Q: What surface does this minibinder cover on its target, a Schizosaccharomyces protein annotated as an S-(hydroxymethyl)glutathione synthase?

Target: MPEYHGTCLCKAVQVSVQVEKPELGICHCDTCRKWCSAPFMAFAAQDINLEPKDKVSQYASSNIAKRSFCKICGTTLSFFYDDMKQKFVNPWILKDVQNITTGVEVCYDNKPSCYSFDSKAQKYTEAETMAFVNLS

Starting binder: GFARFVRRVLEALRSRPASEENVREMIRELDEMIEELRSRGGDEENERMISFLQWMLFFIAAAFDNEMRRREREERRRRRRQ

Folding the sequences together gives this model.
Amino acid sequence: MPEYHGTCLCKAVQVSVQVEKPELGICHCDTCRKWCSAPFMAFAAQDINLEPKDKVSQYASSNIAKRSFCKICGTTLSFFYDDMKQKFVNPWILKDVQNITTGVEVCYDNKPSCYSFDSKAQKYTEAETMAFVNLS
Amino acid sequence: GFARFVRRVLEALRSRPASEENVREMIRELDEMIEELRSRGGDEENERMISFLQWMLFFIAAAFDNEMRRREREERRRRRRQ
């Protein structure tokens, strides 16, 4: 599985991750847009290592969900649940990633009309996602 | 093939009411499926299945987090209207 390296904007946090395929997931939900000032774009990643740990902040956006960022410059790092092995990393902090594609866009009905992405990725509404997991 | 795999995963997920406990279990199961597919070696179909499962994890995690925050806001609004 390919390993990638990178840093936050200020370089205080060193990043290494394993990413099987450089495919973007894009989330347009309110929470992600508040966090990123943009839809949250992510790779699914494993074995995320963020060092040194005392430069990384975490915010619990709900009981089980966490969003990490550099405590110095605020760079978005990852979104994850505590007991989840796959975590979702900001792809733009990684160096030398080739052939990035868009895999999926979620919470698409939350997307404001002022932007769109030039891709043929599958697009799912929040209701469609909730139906998959029977949340309604 | 791949289409049957997708249908099987979606069916299994729909069988559960959404709660914090069930979402944790769904995530654990999806993580385990990814690890199992990795251990069997890689061909293009396994890579597609892994990618699909990773997107299901992304769906569930992001959508549920957003929903929990919505419920929390609604509860705070109810209390303040009293």
């Amino acid at each position: 599985m390919p390993e990638y390296h990178g840093t936050c904007l200020c370089k205080a946090v060193q990043v290494s991750v394993q990413v099987e395929k450089p495919e973007l997931g894009i989330c347009h939900c309110d929470t992600c847009r508040k966090w990123c000032s943009a839809p949250f774009m992510a790779f699914a990643a494993q074995d995320i290592n963020l060092e040194p740990k005392d430069k990384v902040s975490q915010y619990a956006s709900s009981n089980i969900a966490k969003r990490s960022f550099c405590k110095i410059c605020g760079t978005t790092l990852s979104f994850f649940y505590d007991d989840m092995k796959q975590k979702f990393v900001n792809p733009w902090i990684l160096k030398d990633v080739q052939n990035i594609t868009t895999g999926v866009e979620v919470c698409y009905d939350n997307k404001p009309s002022c932007y769109s992405f030039d891709s043929k990725a599958q697009k799912y509404t929040e209701a469609e996602t909730m139906a998959f997991v029977n949340l309604s | 093939g791949f289409a049957r795999f997708v249908r099987r995963v979606l069916e299994a997920l729909r069988s559960r009411p959404a709660s914090e406990e069930n979402v944790r279990e769904m995530i654990r199961e999806l993580d385990e499926m990814i690890e199992e597919l990795r251990s069997r070696g890689g061909d293009e179909e396994n890579e597609r299945m892994i990618s699909f499962l990773q997107w299901m994890l992304f769906f569930i995690a992001a959508a549920f987090d957003n929903e929990m925050r919505r419920r929390e806001r609604e509860e705070r609004r109810r209390r303040r209207r009293q």

A: Mainly through its third helix, it covers nonpolar strand residues such as the target's F40, F79, F88 and V106, the S61–A65 loop and the helix around T129. All structures and binding effects here are computed, not measured.

Q: Trial 1 makes two binder substitutions, E35→Y and F58→T. E35 hydrogen-bonds to target Q46, and F58 sits among target C27, F40, F88 and V106. Should the pair be avoided?

A: Yes, predicted binding drops sharply, and no reliable pose emerges. Threonine probably leaves the ring's pocket underfilled, though Y35 may share the blame.

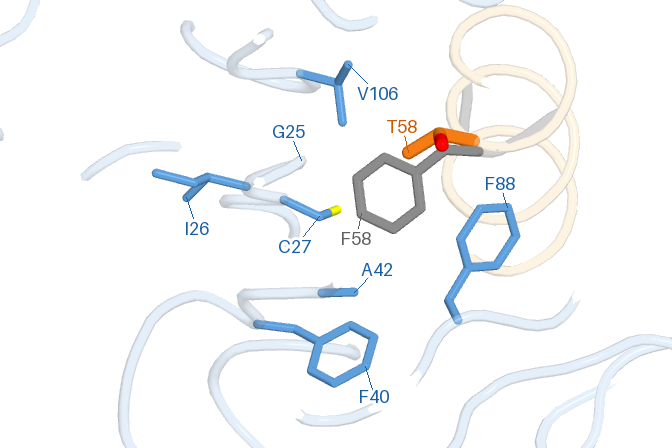
Binder F58→T near target C27, F40, F88 and V106, with the old side chain gray, the new one orange and the target blue. Dashes in these pictures mark polar contacts in a single prediction; a bond that most other predictions lack is treated as absent in the text.

Q: Trial 2 tries R14→G and R73→D. R14 has no lasting target contact, and R73 grazes target D30. Tell me if this compromises binding.

A: No, predicted binding is about the same. G14 brushes target V133 and D73 makes no regular contact, so both seem peripheral. The start remains the working design.

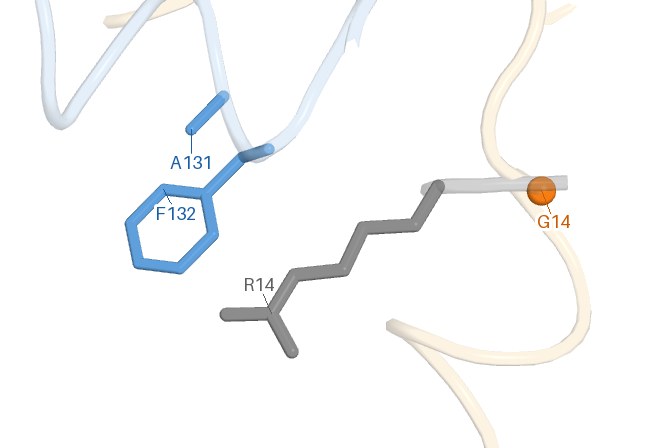
R14→G near target A131 and F132.

Q: Trial 3 combines L13→M, A18→V, F59→I and F64→D. The first two have no regular partners; F59 rests on target V106, Y124, T129 and F132, and F64 on target I64. Stronger or weaker?

A: Much weaker, as modelled. M13 grazes target F132, V18 reaches N134 and L135, and the others keep their partners. Shrinking residue 59 and putting a charge against target I64 are plausible costs.

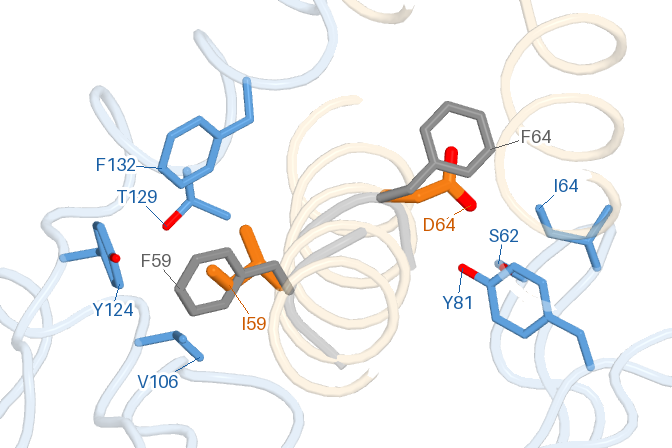
F59→I and F64→D near target I64, V106, Y124 and F132.

Q: Trial 4 brings L57→K and N66→D. L57 leans on target Q86; N66 touches target C29 and hydrogen-bonds to T31 and E126. Does this improve or spoil binding?

A: It is predicted to improve it, and both enter the working design. K57 lies against target M84 and F88 and bonds to Q86's backbone, which may suit a long chain with a polar tip. D66 keeps the T31 bonds but faces the like charge of E126. Their contributions cannot be separated.

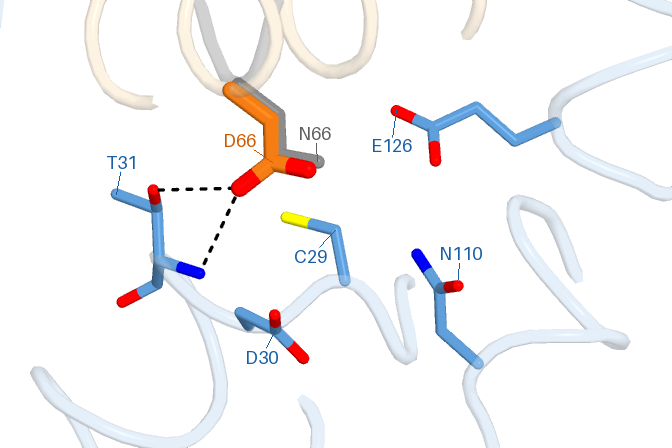
N66→D near target C29, T31 and E126.

Q: Trial 5 has L10→F, E35→D, F58→H and A62→K. L10 touches target F132, E35 now bonds to target Q86, F58 fills its pocket, and A62 meets target F79. Up, down or flat?

A: Down, in the prediction, and the pose shifts. F10 keeps its partner, while D35 and K62 form salt bridges with target K85 and E126. But H58 loses target G25, I26, A42 and V106, suggesting that a smaller, polar ring fits poorly.

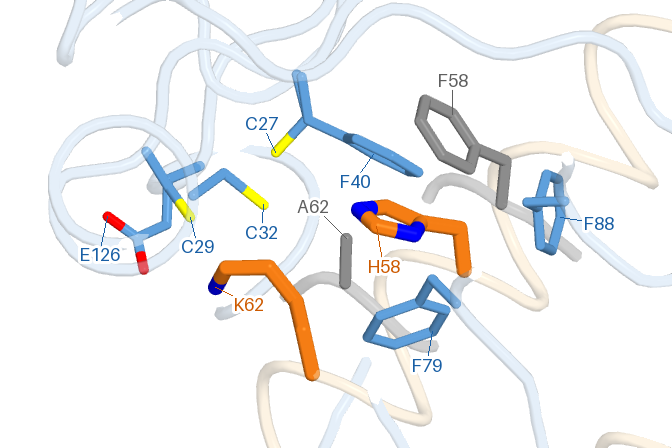
F58→H and A62→K near target C27, F40, F88 and E126.

Q: Trial 6 is L13→E with F64→M. L13 skims target F132 and V133; F64 contacts target I64 and L135. Should these be avoided?

A: Together, yes: modelled binding drops. E13 only grazes target L135, M64 retains just I64, and binder L10 and A18 lose contacts with the target's tail. Looser packing there may be responsible.

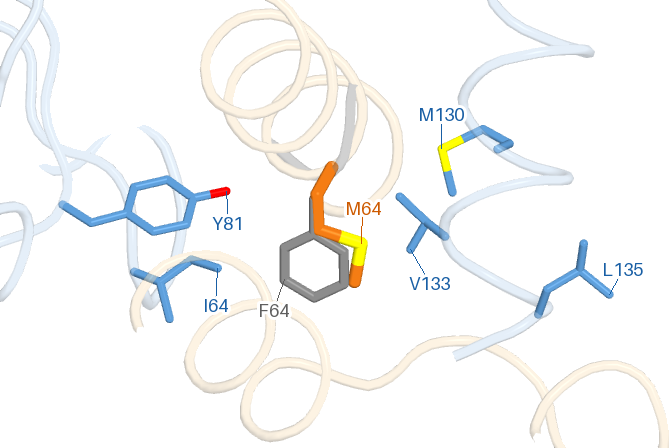
F64→M near target I64 and L135.

Q: Trial 7 makes E20→R and I50→L. Binder E20 bonds to target N63 and touches I64, while I50 grazes the target's own E20. Is binding compromised?

A: Yes, it is expected to weaken. L50 keeps its marginal contact, but R20 holds only target I64. Losing the hydrogen bond to N63 is the likelier cause.

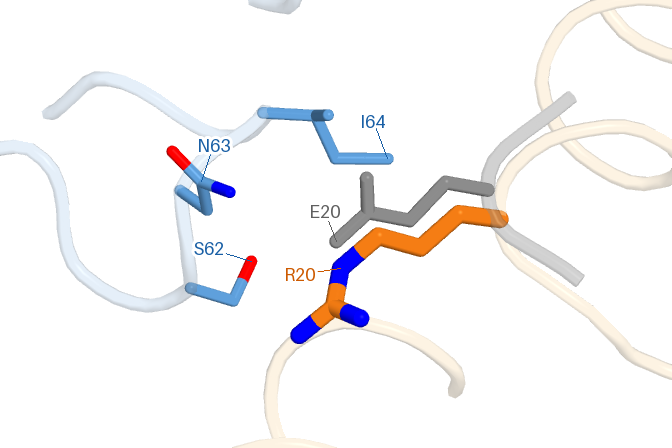
E20→R near target N63 and I64.

Q: Trial 8 combines R14→Y, E35→N, A61→I and D65→Q. R14 now contacts target F132, E35 bonds to target Q86, and A61 sits on target F79 and Y81. D65 bonds to target S61 and S62 and pairs with R67. A stronger or weaker binder?

A: Far weaker by prediction, with no dependable pose. Glutamine cannot make the salt bridge, and isoleucine's branch may crowd its site, but neither is isolated.

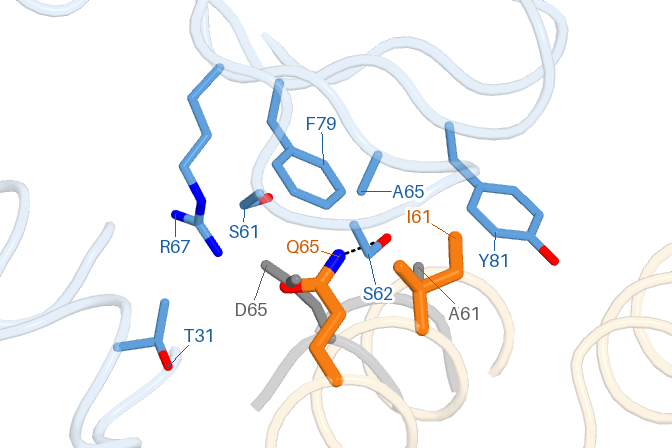
D65→Q and A61→I near target S61, R67, F79 and Y81.

Q: Trial 9 has R24→H, I50→N, D65→V and D66→H. R24 touches target I64 and pairs with D83, and I50 skims target E20. D65 holds the target's serines and R67, and D66 its T31. Does this help or spoil binding?

A: It spoils predicted binding badly, leaving the pose uncertain. Valine offers neither charge nor side-chain hydrogen bonds, so it may be the main liability.

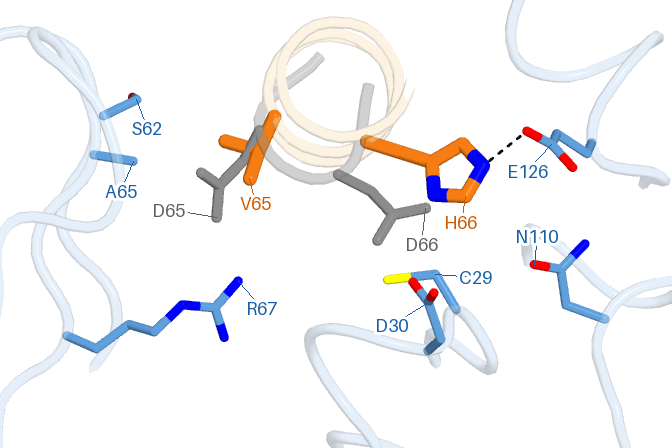
D65→V and D66→H near target C29, S62, R67 and E126.

Q: Trial 10 pairs R38→E with F58→V. R38 forms a salt bridge with target E20 and bonds to Q46; F58 occupies the nonpolar pocket. Up, down or flat?

A: Far down, as computed, without a trustworthy pose. E38 would probably repel target E20, and valine, though nonpolar, would fill little of the pocket.

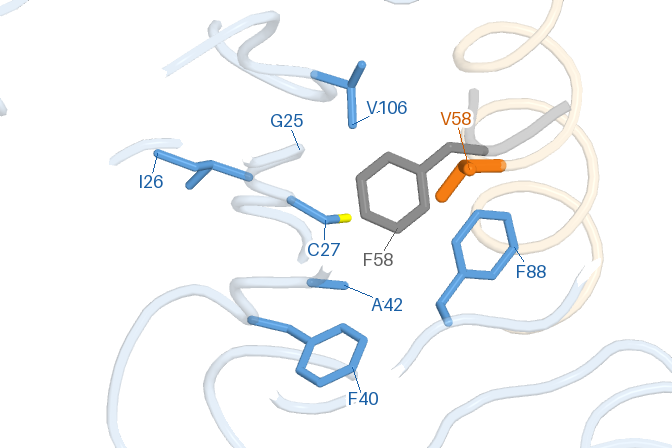
F58→V near target C27, F40, F88 and V106.

Q: Trial 11 tries R16→N, F59→N, D65→S and R69→Q. R16 brushes target V133 and N134, and F59 rests on target V104, V106 and Y124. D65 holds its loop, and R69 bonds to target T31, Y59 and S61. Should this set be avoided?

A: Yes, predicted binding falls steeply. N16 has no stable partner, and N59 bonds to target T129 but leaves V104 and Y124. S65 loses target R67, and Q69 loses T31. Shorter, neutral side chains apparently reach too little.

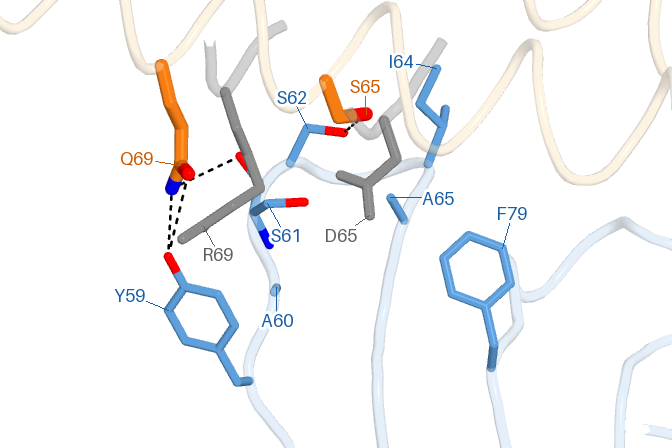
D65→S and R69→Q near target Y59, S61 and S62.

Q: Trial 12 is L13→F with A61→E. L13 lightly meets target F132 and V133, and A61 lies on target F79 and Y81. Tell me if binding suffers.

A: It does, severely, in the prediction. Both keep their partners, although binder helix 2 loses some. Burying glutamate's charge against aromatic rings is a likely cost.

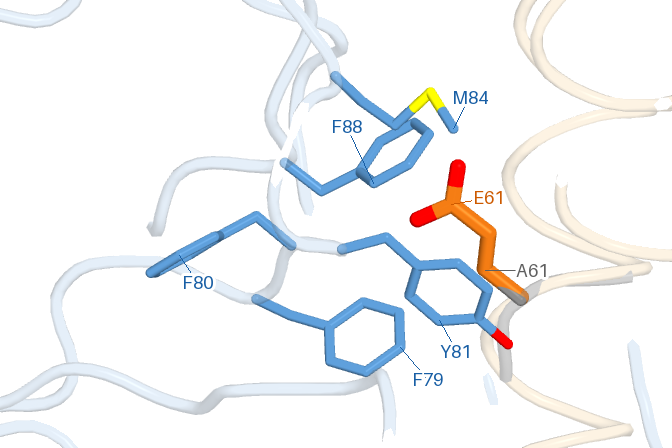
A61→E near target F79, Y81 and M84.

Q: Trial 13 makes A18→G and R69→W. A18 touches target L135 and shares a backbone bond with N134; R69 bonds to target T31, Y59 and S61. Stronger or weaker?

A: Weaker, as modelled. G18 keeps the backbone bond but loses target L135. W69 lies against target T31 and K34 without arginine's hydrogen bonds, which this polar edge seems to prefer.

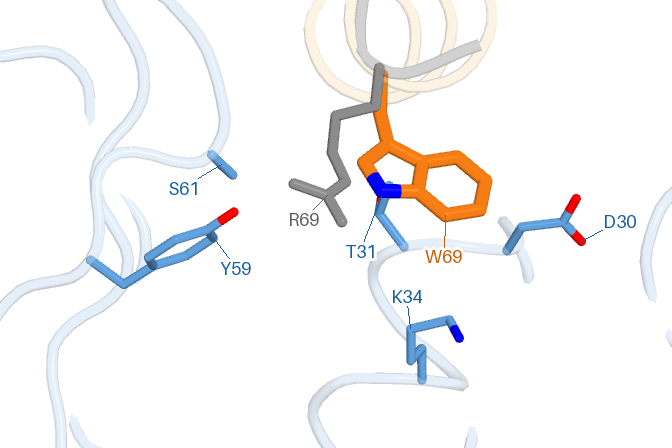
R69→W near target T31, K34, Y59 and S61.

Q: Trial 14 combines Q54→I, F59→W, A61→L and E67→M. On the target, Q54 touches A44 and bonds to Q86, F59 covers V104, V106 and Y124, A61 meets F79 and Y81, and E67 meets M130. Does this improve or spoil binding?

A: It improves predicted binding, and all four join the working design. I54 rests on target Q86. W59 spreads from target V106 to T129 and bonds to T125's backbone. L61 adds target I64, A65, F80 and M84, while M67 adds target E126 and F132. Fuller nonpolar packing probably explains the gain, though no single substitution can be credited.

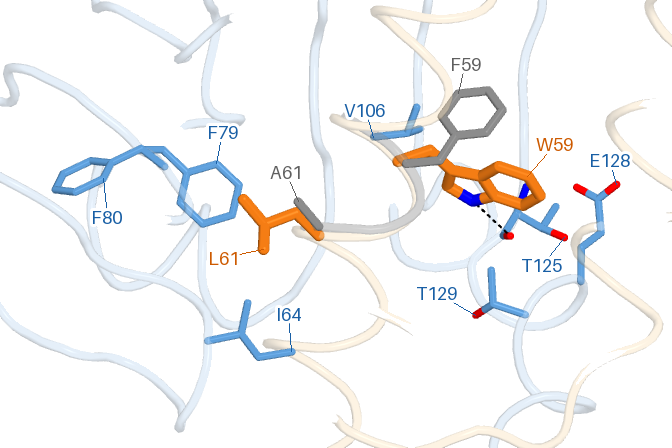
F59→W and A61→L near target I64, F79, V106 and T125.

Q: Trial 15 has R24→G, E35→H, F58→Y and W59→Y. R24 now bonds to target N63 and Y81, E35 touches target K85, F58 fills its pocket, and W59 spans target V106 to T129. Up, down or flat?

A: Down, by prediction. G24 loses its bonds and H35 its partner. Y58 keeps most of the pocket and bonds to target F40's backbone; binder Y59 gains a bond to target T129 but loses Y124 and E128. The new bonds apparently do not repay the losses.

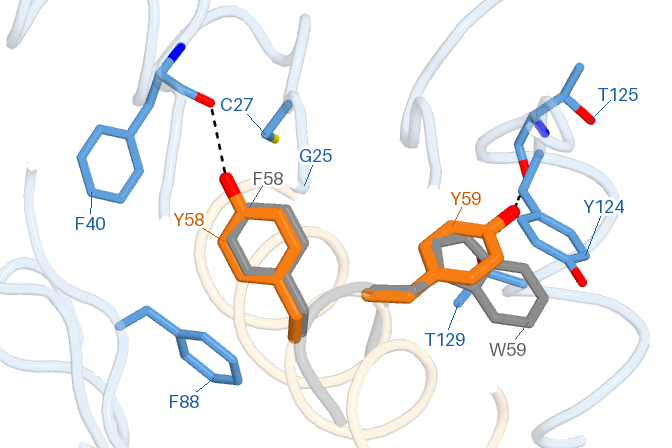
F58→Y and W59→Y near target F40, F88, T125 and T129.

Q: Trial 16 is W55→T with W59→V. W55 bonds to target E23 and covers L24, G25, F88 and V104; W59 lies on target V106, Y124 and the adjoining helix. Should these be avoided?

A: Yes, expected binding drops. T55 retains only target V104, and V59 touches target V106, T129 and F132 without the T125 bond. Small side chains probably leave too much uncovered.

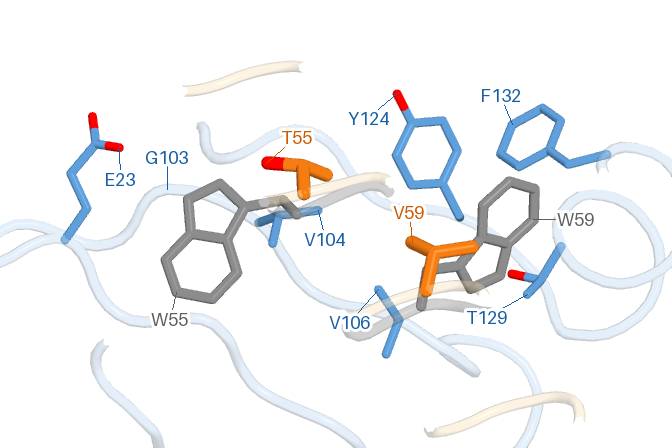
W55→T and W59→V near target E23, V104, V106 and Y124.

Q: Trial 17 makes D65→T and M67→Y. D65 holds target S61, S62 and R67, and M67 touches target E126, M130 and F132. Is binding compromised?

A: Yes, as computed. Y67 moves to target M130, V133 and L135. T65 still bonds to target S62 but loses the R67 salt bridge, a plausible cost shared by every replacement tried there.

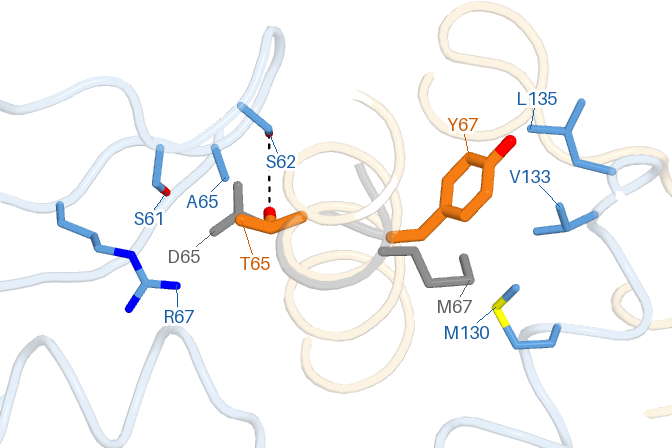
D65→T and M67→Y near target S62, R67, M130 and L135.

Q: Which design comes out best?

A: The one from trial 14, carrying Q54→I, L57→K, F59→W, A61→L, N66→D and E67→M. Its modelled interface is confident, and predicted binding is far better than at the start.

Final binder: GFARFVRRVLEALRSRPASEENVREMIRELDEMIEELRSRGGDEENERMISFLIWMKFWILAAFDDMMRRREREERRRRRRQ

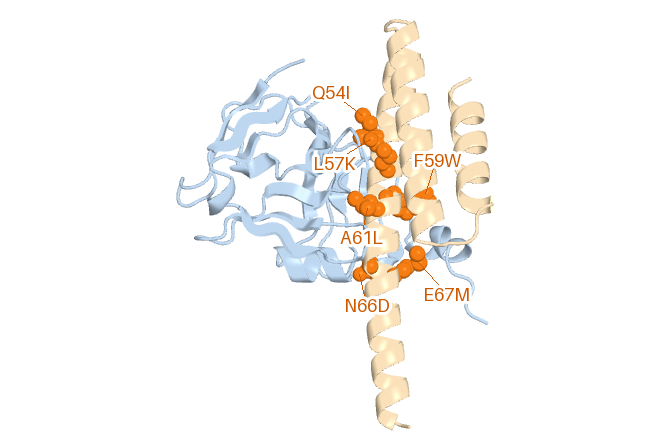
The final complex, with the target pale blue, the binder pale orange and the changed side chains as orange spheres.

Q: What does this target want from a binder?

A: The predictions favor a large nonpolar core on helix 3: phenylalanine at 58 in the target's F40–F88 pocket, tryptophans at 55 and 59, and leucine at 61 against target F79 and Y81. Binder I54, K57, F64 and M67 flank that core.

Around it they favor matched polar partners: aspartate at 65 for the target's serines and R67, aspartate at 66 and arginine at 69 for target T31, glutamate at 20 for target N63, and arginine at 38 for target E20.

They disfavor shrinking the aromatics, placing acids at 61 or 64, and removing the charge at 65. Because the substitutions come in groups, each of these preferences remains an inference.